Refining a nanobody against a polyketide acyl carrier protein

The target is an acyl carrier protein from actinomycetes, a small helical protein of the kind that holds the growing chain during polyketide biosynthesis. Its binding site is mostly helical and mixes acidic, hydrophobic and polar side chains.

Target sequence: MNQVEQAVRAAIVEILPDLPAAEITRDKSLRDLGADSVDRVEIISLLLHRLERAEPISNFAHIPDIGALIEHLSRGNS

Starting nanobody: DVQLQASGGGSVQAGGSLRLSCVASQNILRFLTLGWYRQVPGSQRERVALILGGSITYAGSVEGRFTISRDNAKNSIYLQMNNLKPEDSAVYYCRALGYGVYWGQGTQVTVSS

All structures and binding effects here are computed, not measured, and may be mistaken. Residues are numbered sequentially along each chain, without an antibody numbering scheme.

At the start, the binder's Thr33 in CDR1 and Arg95 in CDR3 meet the target's Glu42, while the rest of CDR3 reaches Glu14, Leu46, His49 and Arg50. CDR2 rests on the target's Val38 and Val41, and the framework meets its Asp18, Asp36 and Asp39. Each step mutates the working design, the best so far, and is compared with it.

The first step is Thr33Tyr + Arg95Tyr. The binder's Thr33 hydrogen bonds to and packs against the target's Glu42, and Arg95 forms a salt bridge with the same carboxylate. The variant gives a large loss in predicted affinity and is set aside. No reliable bound arrangement emerges. Removing the positive charge while crowding Glu42 with aromatic rings is a plausible cause, though the effects of the mutations cannot be separated.

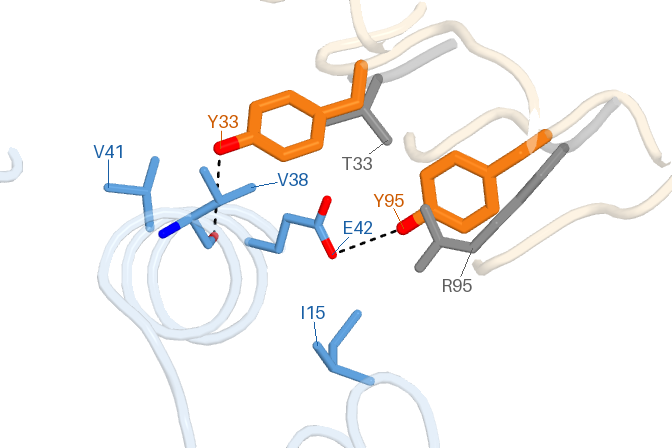
Thr33Tyr + Arg95Tyr near the target's Ile15, Val38, Val41 and Glu42, with old side chains in gray, new ones in orange and target residues in blue. Each close-up shows one of several predicted models, with close polar atoms joined by dashes; the description keeps to bonds found in a majority of the models.

Next comes Leu52Ile + Tyr99Trp. In CDR2, Leu52 packs against the target's Val41. In CDR3, Tyr99 lies against the target's His49 and Arg50, and its backbone hydrogen bonds to Arg50. Once both mutations are in the sequence, affinity is expected to be higher, and the pair enters the working design. The new residues keep the same partners. Tryptophan's broader ring may cover the histidine and arginine better, or isoleucine may fit the valine more closely, but neither can be credited alone.

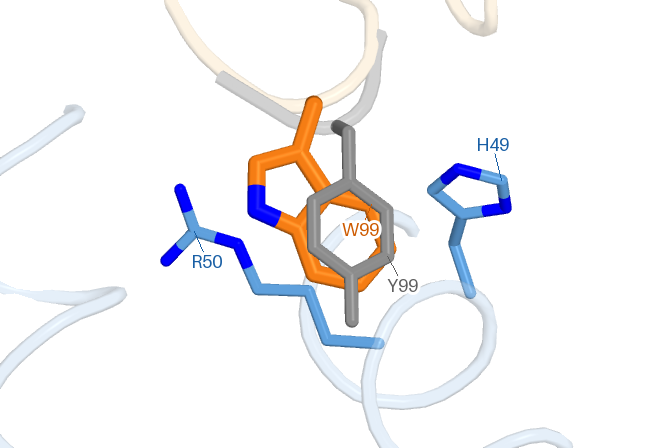
Tyr99Trp beside the target's His49 and Arg50.

Thr33Ser removes a methyl group from the CDR1 residue that packs against and hydrogen bonds to the target's Glu42. With this mutation, predicted affinity increases greatly, and serine is carried forward. Ser33 keeps the hydrogen bond but gives up the packing, and the binder's Ile52 now settles against Glu42. The hydroxyl seems to be the useful part, and the methyl may have obstructed a closer fit.

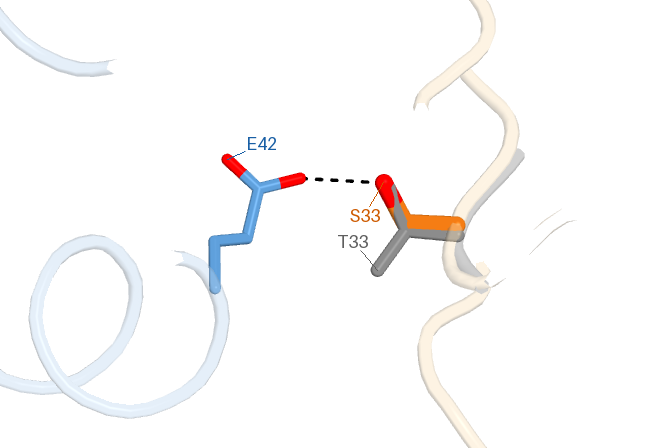
Thr33Ser beside the target's Glu42.

Leu97Phe + Trp99Gly changes CDR3, where Leu97 now sits against the target's Ile15, Glu42 and Leu46, and Trp99 covers His49 and Arg50. The modelled complex forms far less readily, so neither mutation is kept. Phe97 retains leucine's partners and adds the target's Ser45, but Gly99 hardly reaches the surface. The binder's Leu32 also loses its hold on the target's Ser45, Leu46 and His49. Either the missing indole or the added bulk at 97 could be responsible.

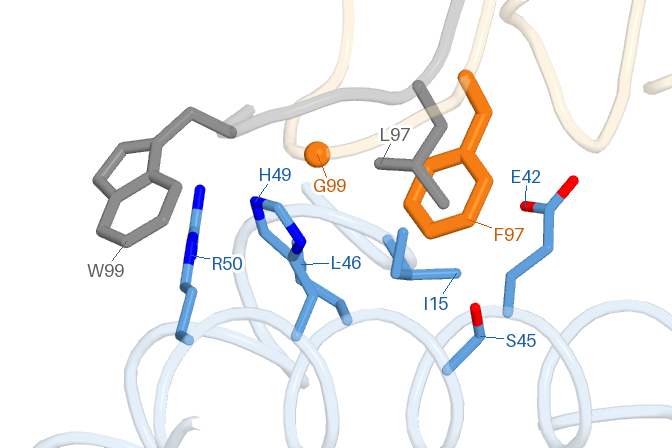
Leu97Phe + Trp99Gly with the target's Ile15, Glu42, Ser45, Leu46, His49 and Arg50.

Gly98Tyr adds a side chain in CDR3, where glycine only grazes the target's Leu46 and His49. Compared with the working design, it is predicted to enhance affinity, and it is adopted. Tyr98 packs against His49, probably covering surface that glycine leaves open.

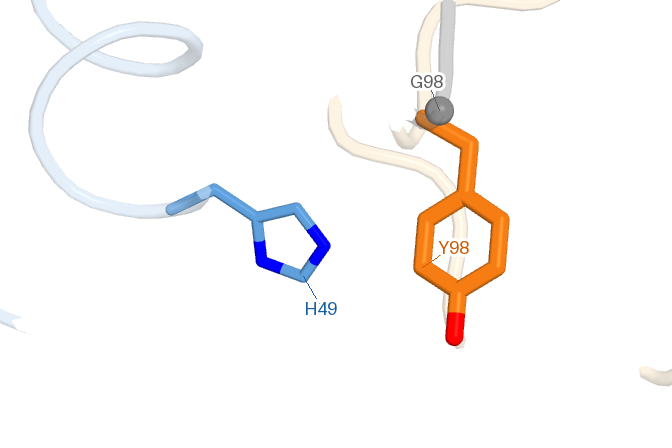
Gly98Tyr beside the target's His49.

Leu50Ile alters a CDR2 residue that by now makes only glancing contact with the target's Val38 and Glu42. Given this mutation, computed binding stays about level, and leucine remains. Ile50 packs against Val38, as does the binder's Thr57, and Ser33 draws against Glu42. These added contacts bring no evident benefit, so the fit here may already be adequate.

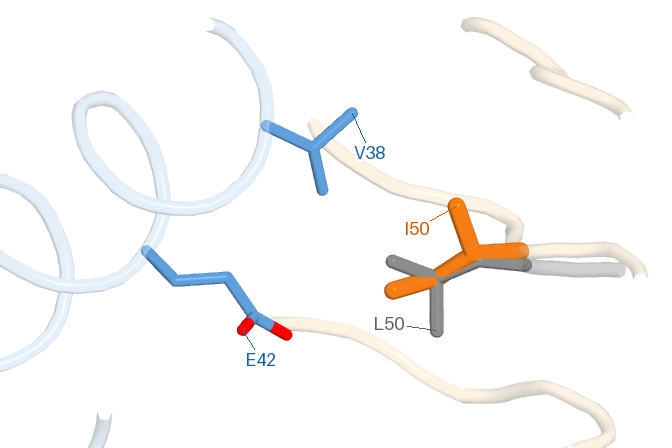
Leu50Ile near the target's Val38 and Glu42.

Leu32Tyr replaces the CDR1 leucine that nestles against the target's Ser45, Leu46 and His49. The result is a large loss in predicted affinity, and the variant is dropped. Tyr32 still meets Ser45 and His49, even hydrogen bonding to the histidine, but it misses Leu46. The binder's Leu97 also leaves the target's Ile15, and Tyr98 leaves His49. The new bond apparently cannot make up for the disturbed hydrophobic packing.

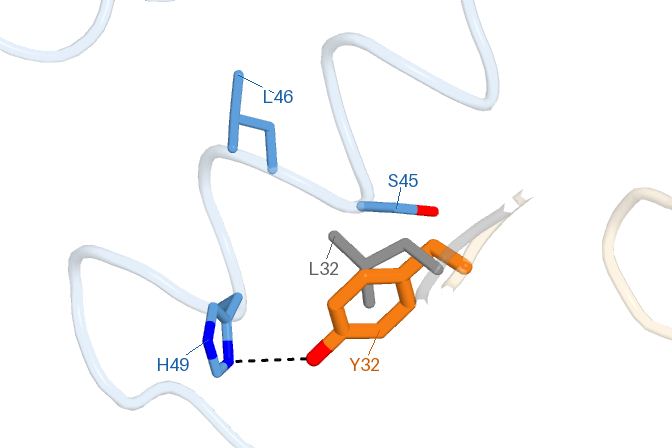
Leu32Tyr with the target's Ser45, Leu46 and His49.

Gly100Lys puts a positive charge in CDR3, at a position that skims the target's Glu14, Leu46 and Arg50. With lysine in the sequence, affinity is expected to be essentially unchanged, and glycine stays. Lys100 is just as loosely engaged and forms no salt bridge with Glu14. A nearby opposite charge probably offers little unless the side chains actually meet.

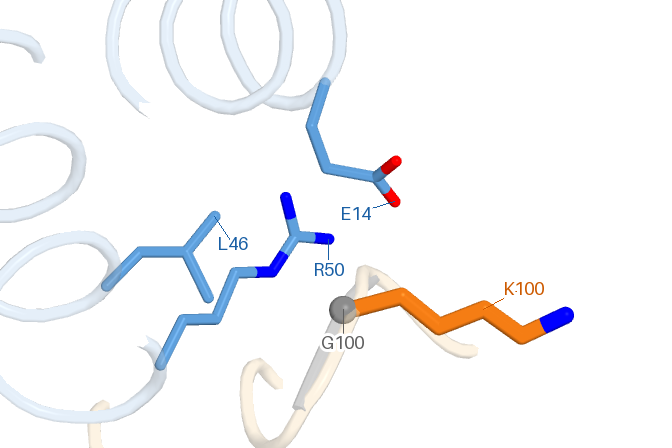
Gly100Lys near the target's Glu14, Leu46 and Arg50.

Leu97Phe now appears by itself, replacing the leucine that contacts the target's Ile15, Glu42 and Leu46. Predicted affinity decreases sharply, and Leu97 is retained. The phenylalanine keeps those partners, and the binder's framework gains contacts with the target's Asp18, but Leu32 again comes away from Ser45, Leu46 and His49. The larger ring likely shifts the binder and pries CDR1 off the helix. This mutation is thus damaging enough alone, which leaves the cost of the earlier Trp99Gly unknown.

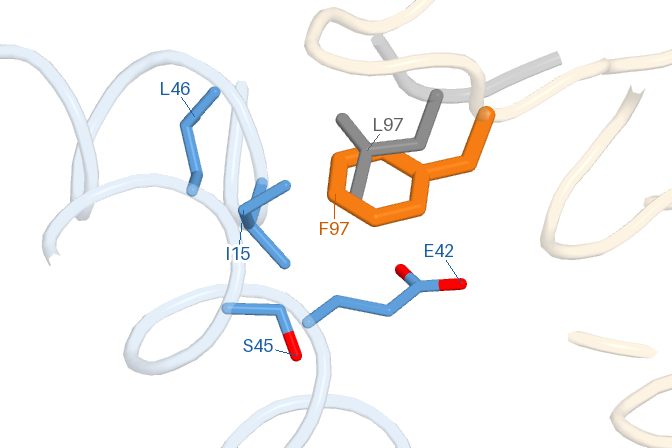
Leu97Phe with the target's Ile15, Glu42, Ser45 and Leu46.

Tyr98Leu exchanges the CDR3 ring lying on the target's His49 for an aliphatic side chain. In the model, the complex forms about as readily, and the working design keeps tyrosine. Leu98 also packs against His49, suggesting that this position needs some bulk but not necessarily an aromatic ring.

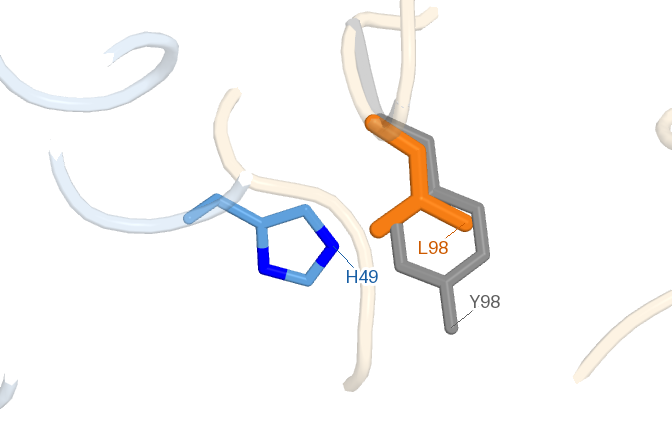
Tyr98Leu beside the target's His49.

Thr57Ile makes a CDR2 residue more hydrophobic where it only brushes the target's Val38. It is predicted to leave affinity much as it is in the working design, and is not taken up. Ile57 does pack against Val38. As at position 50, closer contact with this valine seems to add little.

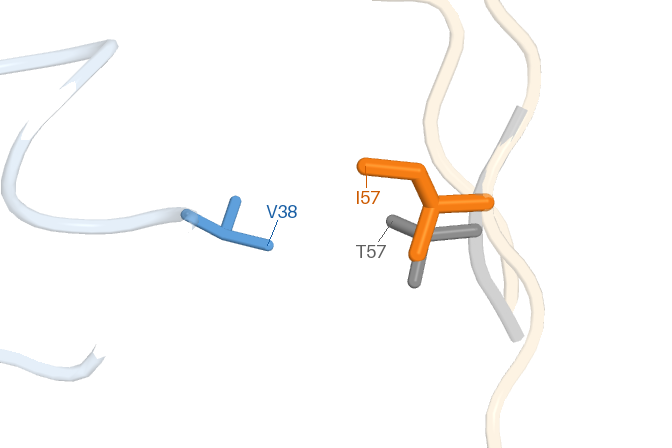
Thr57Ile beside the target's Val38.

Leu32Asn puts a polar amide in place of the leucine resting on the target's Ser45, Leu46 and His49. Computed binding drops steeply, so leucine stays. Asn32 touches Ser45 and hydrogen bonds to His49 but loses Leu46, while the binder's Leu97 slips off the target's Ile15. Tyrosine and asparagine differ greatly in size yet share these losses, which points to leucine's nonpolar fit against Leu46 as the important feature.

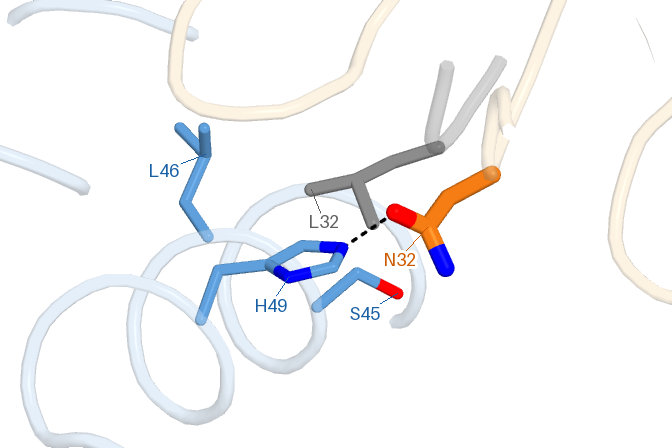
Leu32Asn with the target's Ser45, Leu46 and His49.

Ser33Asp + Leu97Val changes both the serine that hydrogen bonds to the target's Glu42 and the leucine set against Ile15, Glu42 and Leu46. The variant shows a large loss in predicted affinity and is discarded. The binder finds no dependable placement on the target. Aspartate could repel Glu42 and valine could be too short to fill leucine's space, but neither is tested alone.

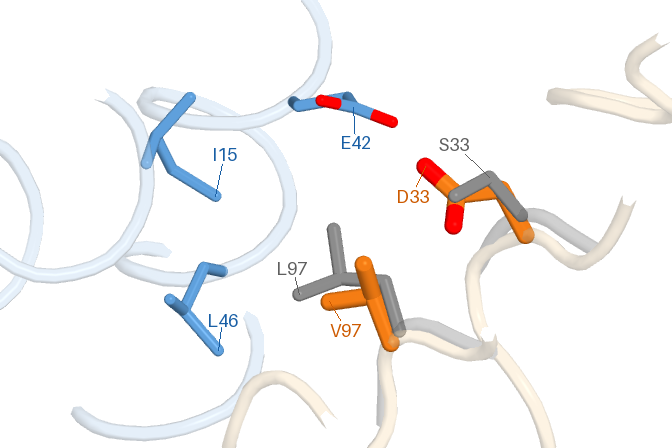
Ser33Asp + Leu97Val near the target's Ile15, Glu42 and Leu46.

Leu50Phe + Leu97Tyr introduces rings at Leu50, which lies loosely by the target's Val38 and Glu42, and at Leu97, which packs against Ile15, Glu42 and Leu46. Once they are in place, affinity is expected to be much lower, and both leucines are kept. Phe50 meets Val38, and Tyr97 hydrogen bonds to the target's Ser45 but loses Leu46. The framework gains contacts with the target's Pro17 and Asp18 while the binder's Leu32 lifts off its patch. The resemblance to Leu97Phe suggests crowding at 97, although Phe50 may contribute.

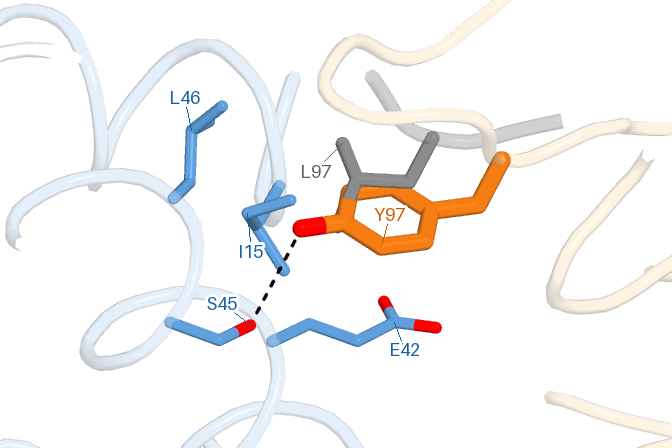
Leu97Tyr with the target's Ile15, Glu42, Ser45 and Leu46.

Leu50Pro + Gly100Pro alters two lightly engaged positions, Leu50 near the target's Val38 and Glu42, and Gly100 near Glu14, Leu46 and Arg50. Predicted affinity decreases greatly, and the pair is rejected. Neither proline makes much contact. Some new packing appears elsewhere, but the binder's Tyr98 and Trp99 both leave the target's His49, and Leu32 leaves Ser45. Since these positions tolerate isoleucine and lysine respectively, proline's constraint on the backbone is a likely cause, at either site or both.

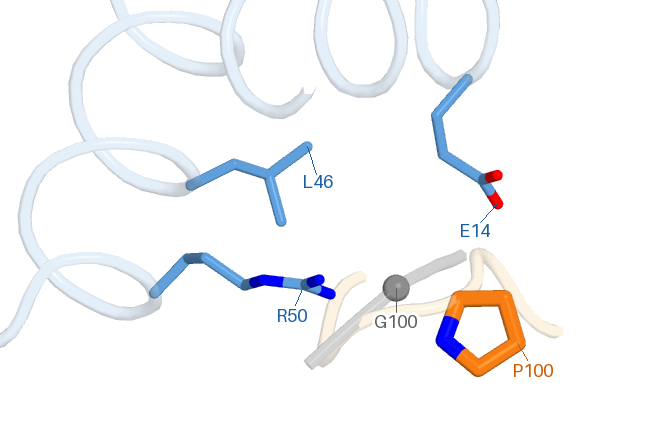
Gly100Pro near the target's Glu14, Leu46 and Arg50.

Tyr98Phe removes the hydroxyl from the ring that packs against the target's His49. The modelled complex forms about as readily as before, and Tyr98 stays. Phe98 maintains the contact, so the hydroxyl appears dispensable, in keeping with the result for leucine.

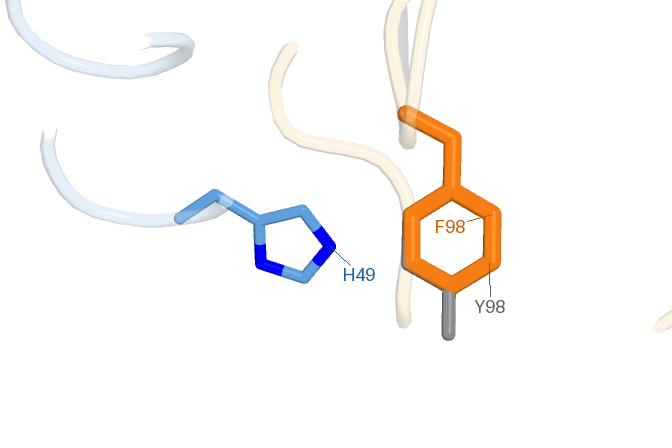
Tyr98Phe beside the target's His49.

The best design overall carries Thr33Ser + Leu52Ile + Gly98Tyr + Tyr99Trp. It is predicted to bind far better than the starting nanobody, and its interface is modelled with confidence.

Final sequence: DVQLQASGGGSVQAGGSLRLSCVASQNILRFLSLGWYRQVPGSQRERVALIIGGSITYAGSVEGRFTISRDNAKNSIYLQMNNLKPEDSAVYYCRALYWGVYWGQGTQVTVSS

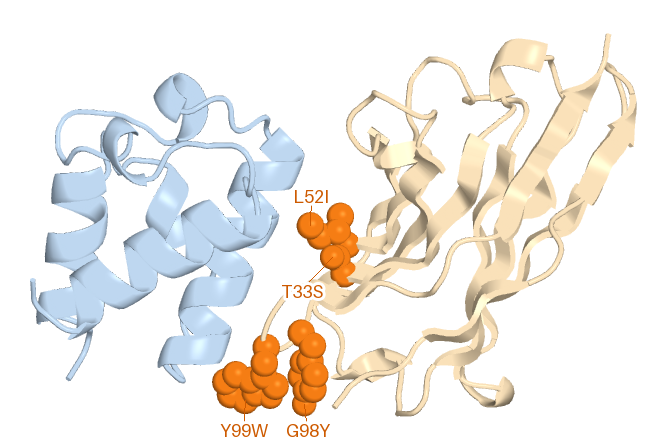
The final complex, with the target in pale blue, the binder in pale orange and the side chains that differ from the start as orange spheres.

Against this target, the predictions favor leucines at binder positions 32 and 97, fitted around the target's Leu46, with Leu32 also reaching Ser45 and His49 and Leu97 reaching Ile15. At the target's Glu42, they favor a small hydroxyl at position 33, alongside the salt bridge from Arg95. The target's His49 is best covered by a sizeable side chain at 98, where tyrosine, phenylalanine and leucine serve about equally. Trp99, on His49 and Arg50, and Ile52, on Val41 and Glu42, are favored as a pair. The binder's Arg47 salt bridges to Asp36 and Asp39, and its Gln44 and Val101 hydrogen bond to Asp18 and Glu14, though no step tests their importance.

The predictions argue against an aromatic ring at 97, and against trading Leu32's packing for a hydrogen bond. From paired mutations only, they also caution against bulk or negative charge at 33, loss of Arg95, and proline at 50 or 100. Extra packing on the target's Val38 or a lysine at binder position 100 offers no clear predicted gain.